Mutating a minibinder against a pyridoxamine 5'-phosphate oxidase family protein

Target sequence: MDTILKSAINILEQNTLLTLTTVDKNQPCSCTAYYVFDEELNLYIWTDPQTLHCKNIERNPKVSVSIFNSGQEWGSFLQGLQTLGKAIVVSEKELTKAGNLYLQRYPQSSNFVKTPKDFHSEKFQSRIYKIELEKIKVLDEKIFGKEEFRELTIKRS

Starting binder, 91 residues: EIVIVPFDSGGLLDSNYQKELDRIIERLNLKEGEEGILTVLIKGVTPEEAAEKVKNAKSSKYEILETSVEAYPISSDTQFIAATFVVRKKS

Predicted starting complex, target first:
């Protein structure tokens, strides 16, 4: 029944990098970051608040995110996500959740951090930002056919 | 089109769950006799516990035509639990 949701979750699991698009008025800016995701379709990135994209988020939280495997061969059945949402730096409660997700997904991060809260320690410039997805466009050509997109609308509280 | 609603498990698993479900279904903005599909993402329970509560869901304003619960693992100790409702607004 939720074939579209299952496809979206599989694409989230199969990838590690996202492209984030932010705006300064009418000027888009993109960046690439590793991500984790949670059981409510939130994404999390660990990135420096002094970057252009974080300054953009402070002024306008509206963002888009693209997730796909850039190694997909020409002519194959393509998979990818095109999303809309809002971004904000995490609260202390959200830091613990996101930090645990990072430690679980990227075990090599234990070379740098020991607890979830260490992602916000004074020795790092980076902070965790949550991206609350509001719309997901799913391309999964093996399931839905070539060039056939499906949409999920996520309505928060 | 499928509407996804992330939801705190407490609302679906306590005595108030019917009121909360009605509130969530209203987000579909169905007209009388119209059918819609709603998926609620829940956490903090087993798929079996979620299925039991979802199976017994009732509404005074909506006909609940079908229900299903499916779990999607995302890590060793974290999973999506998707409760899907096919509903129709009563005349």
């Amino acid at each position: 029944m939720d074939t579209i949701l299952k496809s979206a979750i599989n694409i989230l699991e199969q990838n590690t990098l996202l492209t984030l698009t932010t705006v300064d008025k009418n000027q888009p800016c993109s960046c690439t970051a590793y991500y984790v995701f949670d059981e409510e379709l939130n994404l999390y990135i660990w990135t420096d608040p002094q970057t252009l994209h974080c300054k953009n988020i402070e002024r306008n939280p509206k963002v888009s995110v693209s997730i796909f495997n850039s190694g997909q061969e020409w002519g194959s059945f393509l998979q990818g996500l095109q999303t809309l949402g809002k971004a904000i730096v995490v609260s202390e409660k959200e830091l613990t959740k996101a930090g645990n997700l990072y430690l679980q997904r990227y075990p090599q991060s234990s070379n740098f951090v020991k607890t979830p809260k260490d992602f916000h320690s004074e020795k790092f410039q980076s902070r965790i930002y949550k991206i609350e997805l509001e719309k997901i466009k799913v391309l999964d050509e093996k399931i839905f056919g070539k060039e056939e997109f499906r949409e999920l609308t996520i309505k928060r509280s | 089109e499928i509407v996804i609603v992330p939801f705190d498990s407490g609302g679906l698993l306590d005595s108030n769950y019917q009121k909360e479900l009605d509130r969530i279904i209203e987000r579909l903005n169905l007209k009388e006799g119209e059918e819609g599909i709603l998926t609620v993402l829940i956490k903090g329970v087993t798929p079996e516990e979620a299925a039991e509560k979802v199976k017994n869901a009732k509404s005074s304003k909506y006909e609940i035509l079908e229900t299903s619960v499916e779990a999607y693992p995302i890590s060793s100790d974290t999973q999506f639990i998707a409760a899907t409702f096919v509903v129709r607004k009563k005349s």

The site on the target included helical residues such as L5, I9 and Q104, a stretch from F37 to L41, and a strand from E151 to K155. Every structure and binding effect described here was predicted by computer, and none was measured. Each variant was compared with the template, the best design up to that point. The first template was the starting binder, which could not be placed reliably on the target.

1. I4K+L41F+F80T gave a poorer predicted binder. The mutations put a charge on the binder's first strand, a ring on its second and a small polar group on its fourth. Neither design had a dependable pose, so contacts could not explain the result.

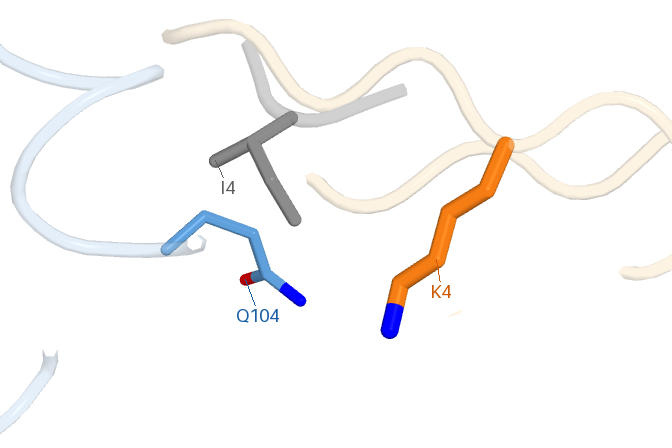
I4K near target Q104, with the old binder laid onto the new pose; in the close-ups the old side chain is gray, the new one orange and target residues blue. Here and below, any dashes link polar atoms that lie close in one sampled model; some don't hold up in repeat predictions, and the text doesn't count them.

2. F80H was predicted to diminish binding. Histidine kept a ring on the fourth strand but made it more polar, and the binding mode remained uncertain.

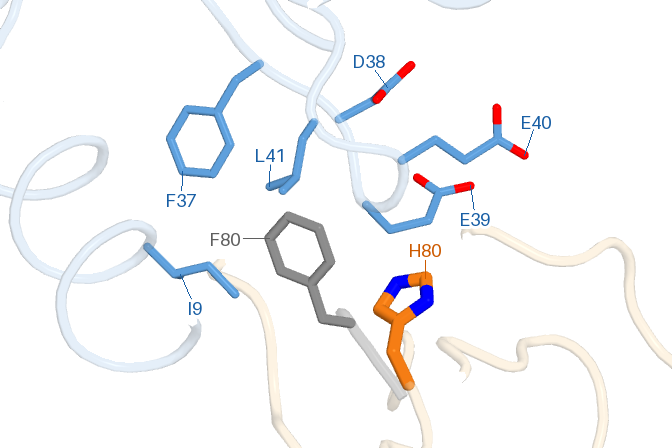
F80H with target I9 and F37 to L41.

3. P6R+K43G+F80L left predicted binding about the same. The variant moved a positive charge from a loop to the first strand and made position 80 aliphatic. No reliable pose emerged, and the mutations could not be judged separately.

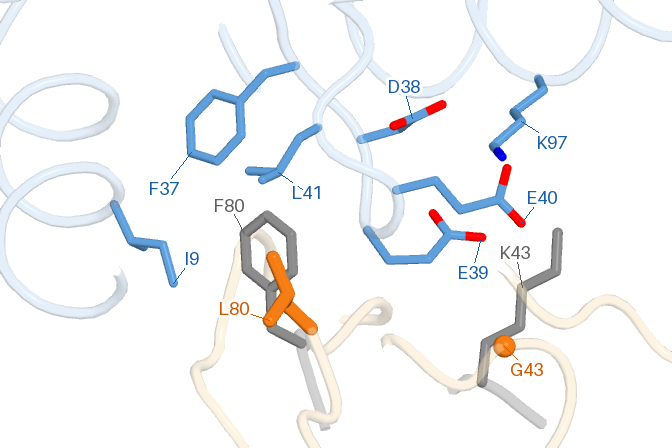
F80L and K43G with target I9, F37 to L41 and K97.

4. With I2L+L41K+I74N, the binder was expected to be weaker. Two hydrophobic strand residues became charged or polar, but without a trustworthy complex the cause stayed unclear.

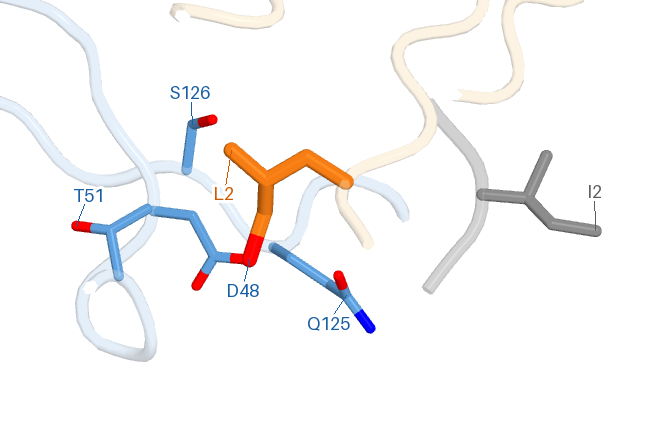
I2L near target D48, T51, Q125 and S126, with the old binder laid onto the new pose.

5. E66K made little difference to predicted binding. Reversing this charge on the third strand left the binder's placement unresolved.

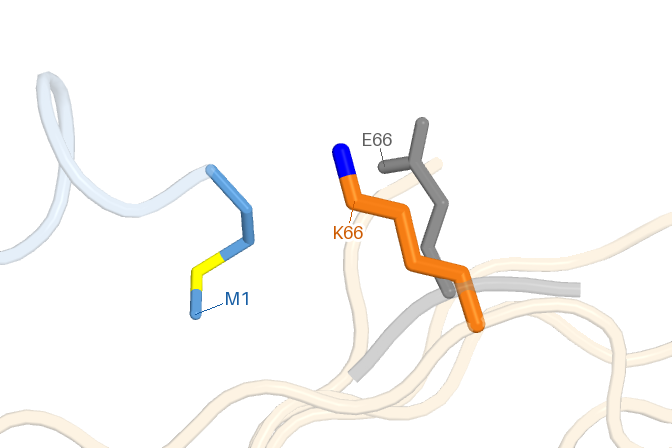
E66K with target M1.

6. E70K produced a poorer predicted binder. This was the same charge reversal farther along the same strand, again with no dependable contacts to interpret.

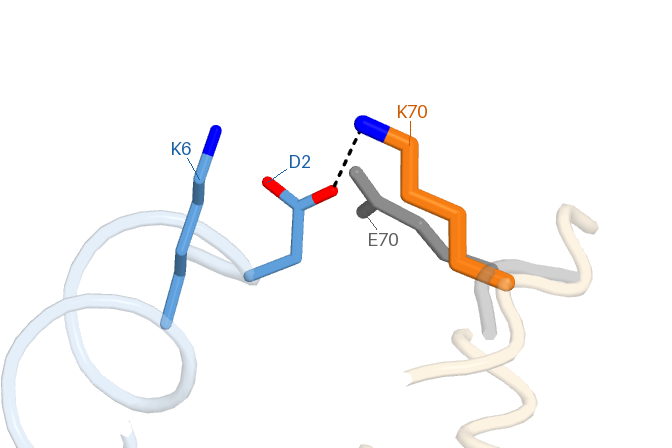
E70K with target D2 and K6.

7. D77T was roughly neutral for predicted binding. Removing a negative charge from this loop did not settle the pose, and the starting binder remained the template.

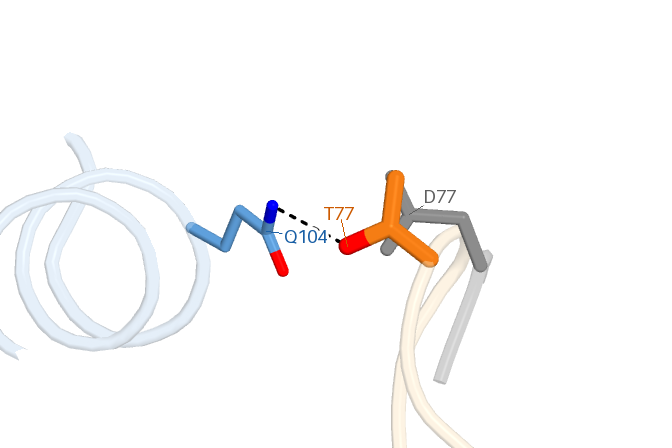
D77T with target Q104.

8. F80L improved the modelled interface and became the template. The binder now had a credible pose, with its L80 resting against target I9, E39 and L41. Leucine probably fitted this partly hydrophobic patch better than a rigid phenylalanine or histidine ring. The same mutation had brought no gain in variant 3, suggesting that P6R, K43G or both had offset it.

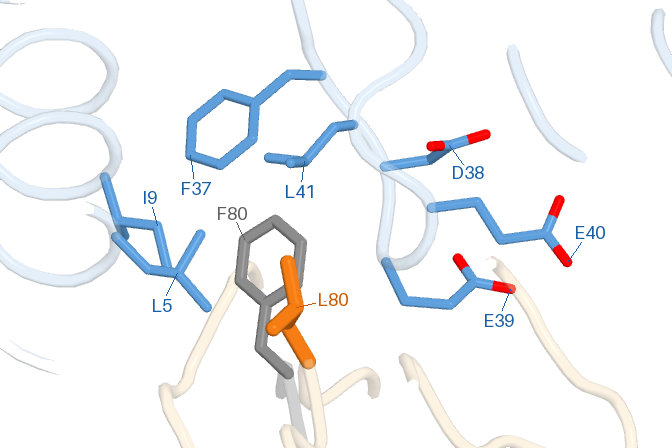
F80L with target L5, I9 and F37 to L41.

9. I74A was expected to make a weaker binder. Like isoleucine, alanine on the third strand touched target F37 and D38. Binder P73 gained contact with target E13, while binder S75 met target V36 and formed a backbone hydrogen bond with F37, but lost its hydrogen bond to Q104. These new contacts apparently did not make up for that loss and the smaller side chain.

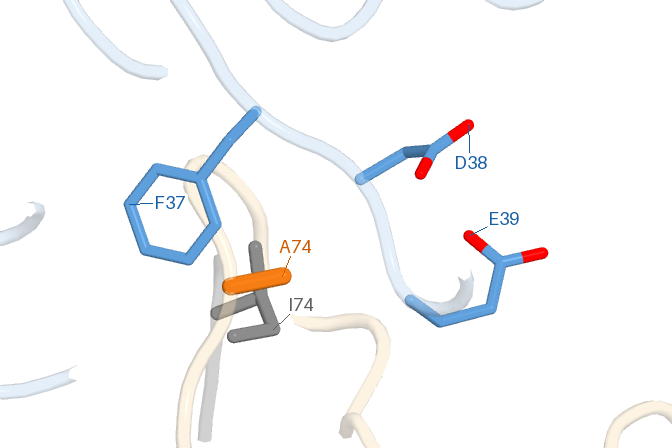
I74A with target F37, D38 and E39.

10. Under V5L+R27I+L80Q, the modelled interface deteriorated sharply, and the pose became unreliable. Binder V5 had made no consistent contact, but R27, on the first helix, had lain against target K155 and hydrogen-bonded with it. Isoleucine could not donate arginine's side-chain bond to the target backbone, and glutamine put a polar amide where L80 had met target I9 and L41. Either change could have been responsible, and V5L could not be excluded.

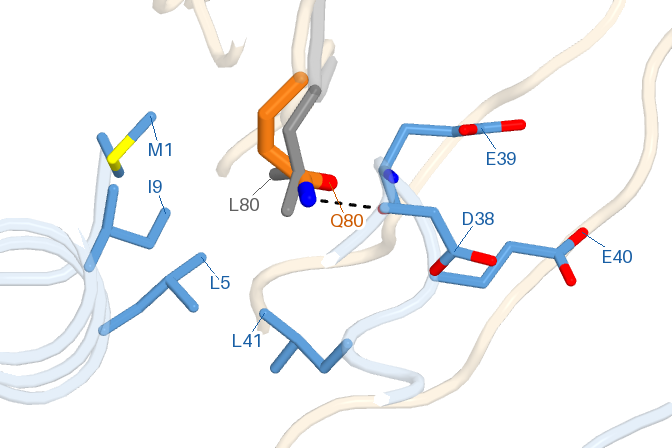
L80Q with target M1, L5, I9 and D38 to L41.

11. I4P was predicted to diminish binding greatly. Binder I4 had packed against target I154 and paired with K155 through a backbone hydrogen bond; with proline, no dependable pose remained. Proline lacks a backbone NH and distorts strands, so it probably broke the pairing between the binder's first strand and the target's strand.

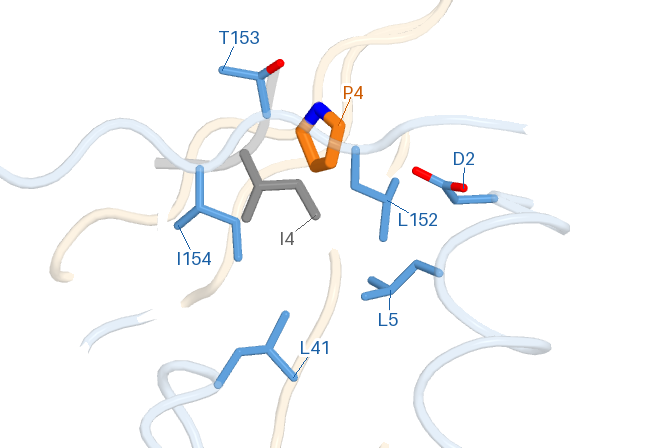
I4P with target D2, L5, L41 and L152 to I154.

12. S76D left the modelled interface about as good as before. The loop serine had only grazed target Q104, whereas the aspartate hydrogen-bonded to it through its backbone, and binder K43 gained contact with target E39. These additions brought no clear advantage, and the template was kept.

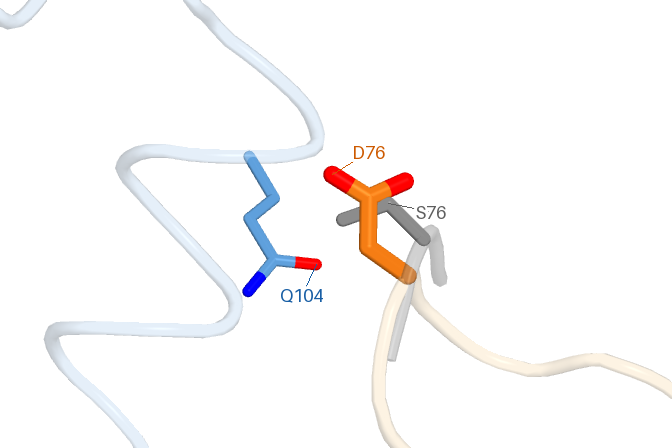
S76D with target Q104.

13. T39I gave a far better predicted binder and became the template. Threonine on the second strand had scarcely reached target L5, while isoleucine packed against both L5 and D2. It kept threonine's branched, strand-favoring shape but replaced the hydroxyl with a larger hydrocarbon group, which likely covered L5 more fully. Binder K43 also gained contact with target E39, and binder S76 a hydrogen bond to Q104.

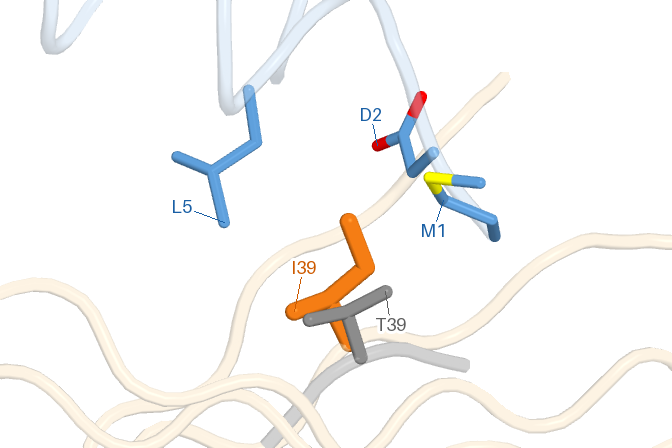
T39I with target M1, D2 and L5.

14. I2V+I42L+E70D was predicted to boost binding, and all three mutations were carried forward. Binder V2 retained isoleucine's packing on target L152 and its backbone hydrogen bond with T153. The shorter D70 still touched target M1, and position 42 had no consistent target contact before or after. The only new contact was between binder I74 and target E39, so the contacts explained little, and no single mutation could be credited.

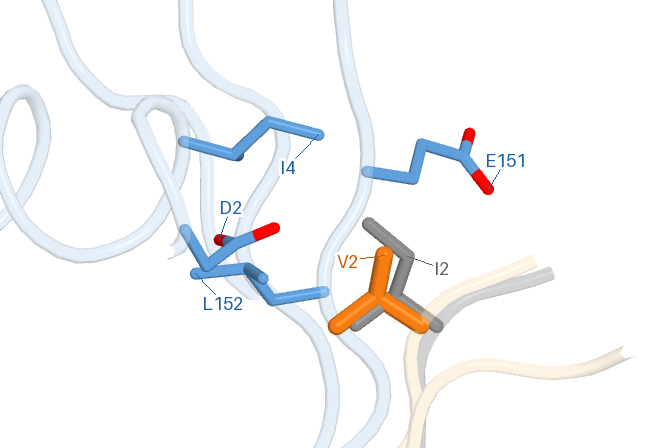
I2V with target D2, I4, E151 and L152.

15. S76P had no clear effect on predicted binding and was not kept. Serine's backbone and side-chain hydrogen bonds to target Q104 gave way to packing by proline, and binder I74 lost contact with target E39. Neighboring binder D77 formed its own hydrogen bond to Q104, which may have compensated.

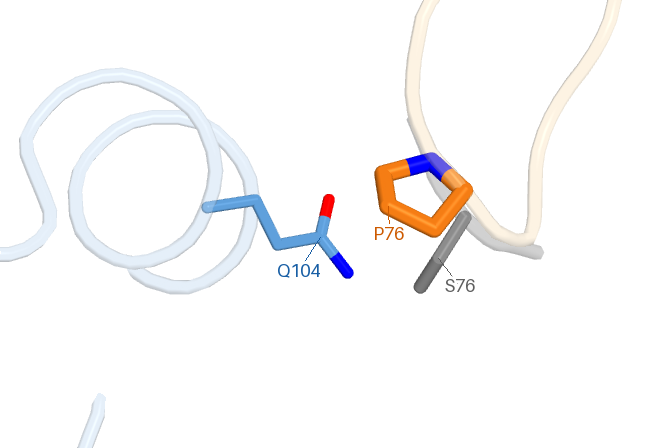
S76P with target Q104.

16. With I39M, the modelled interface deteriorated. Methionine still touched target D2 and L5, but the contacts around it shifted. Binder S68 lost its hydrogen bond to the backbone of target M1, and D70 lost contact with that residue. Binder E66 and S68 packed on M1 instead, and binder Y72 reached target L5. Hydrophobicity alone seemed insufficient at position 39, where compact isoleucine probably fitted better than a long, flexible chain.

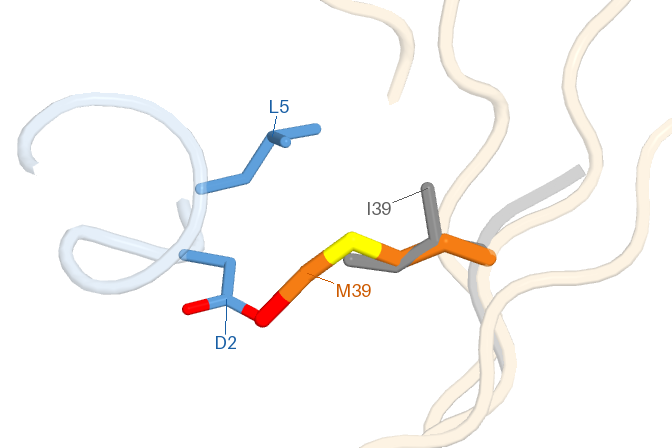
I39M with target D2 and L5.

17. D22E+S60K+S76P was expected to bind about as well as the template, which stayed in place. Binder positions 22, on the first helix, and 60, in a loop, had no lasting target contact in either design. As in variant 15, P76 packed against target Q104 while binder D77 took over the hydrogen bonding.

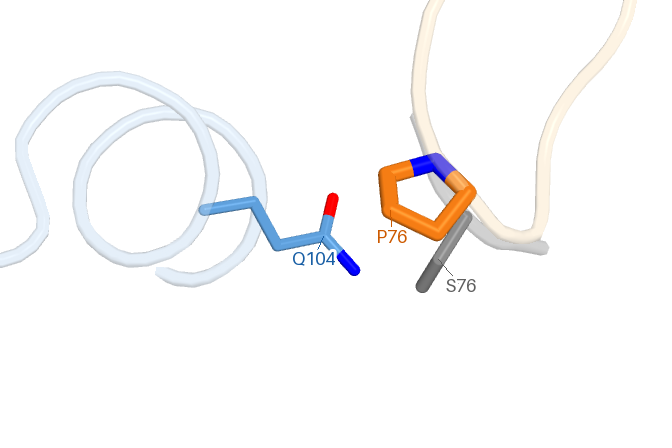
S76P with target Q104.

The best design overall was variant 14, which carried I2V+T39I+I42L+E70D+F80L. It was a far better predicted binder than the start, and its interface was modelled with confidence.

Final sequence: EVVIVPFDSGGLLDSNYQKELDRIIERLNLKEGEEGILIVLLKGVTPEEAAEKVKNAKSSKYEILETSVDAYPISSDTQLIAATFVVRKKS

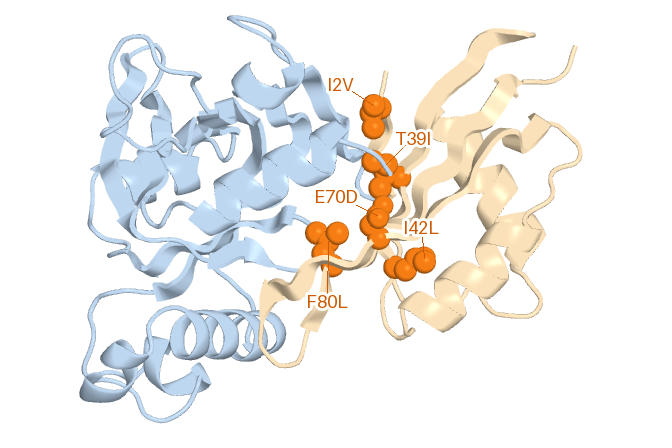
The final complex, with the target pale blue, the binder pale orange and the side chains that differ from the start as orange spheres.

For this target, the predictions favored a binder strand that paired with the backbone of target T153 and K155. Binder V2 and I4 supplied those hydrogen bonds and laid branched hydrophobic side chains on target L152 and I154. Beside them, binder V3 and R27 engaged target K155, and binder P6 packed on target E40, I154 and R156.

The predictions also favored well-fitted aliphatic side chains across the binder's sheet. The clearest cases were isoleucine at 39, against target D2 and L5, and leucine at 80, against target I9, E39 and L41. Binder I74 covered target F37 to E39, binder L41 met target E40 and L41, and binder Y72 lay on target K6 and I9.

Polar contacts completed the modelled interface, with binder K43 forming salt bridges to target E39 and E40, S68 hydrogen-bonding to the target M1 backbone, and S75 and S76 to target Q104. Position 76 tolerated aspartate or proline without gain. The predictions argued against proline at binder position 4, threonine or methionine at 39, alanine at 74, and the rings tested at 80. Lysine at 70 also fared poorly, though only in a binder whose pose was uncertain.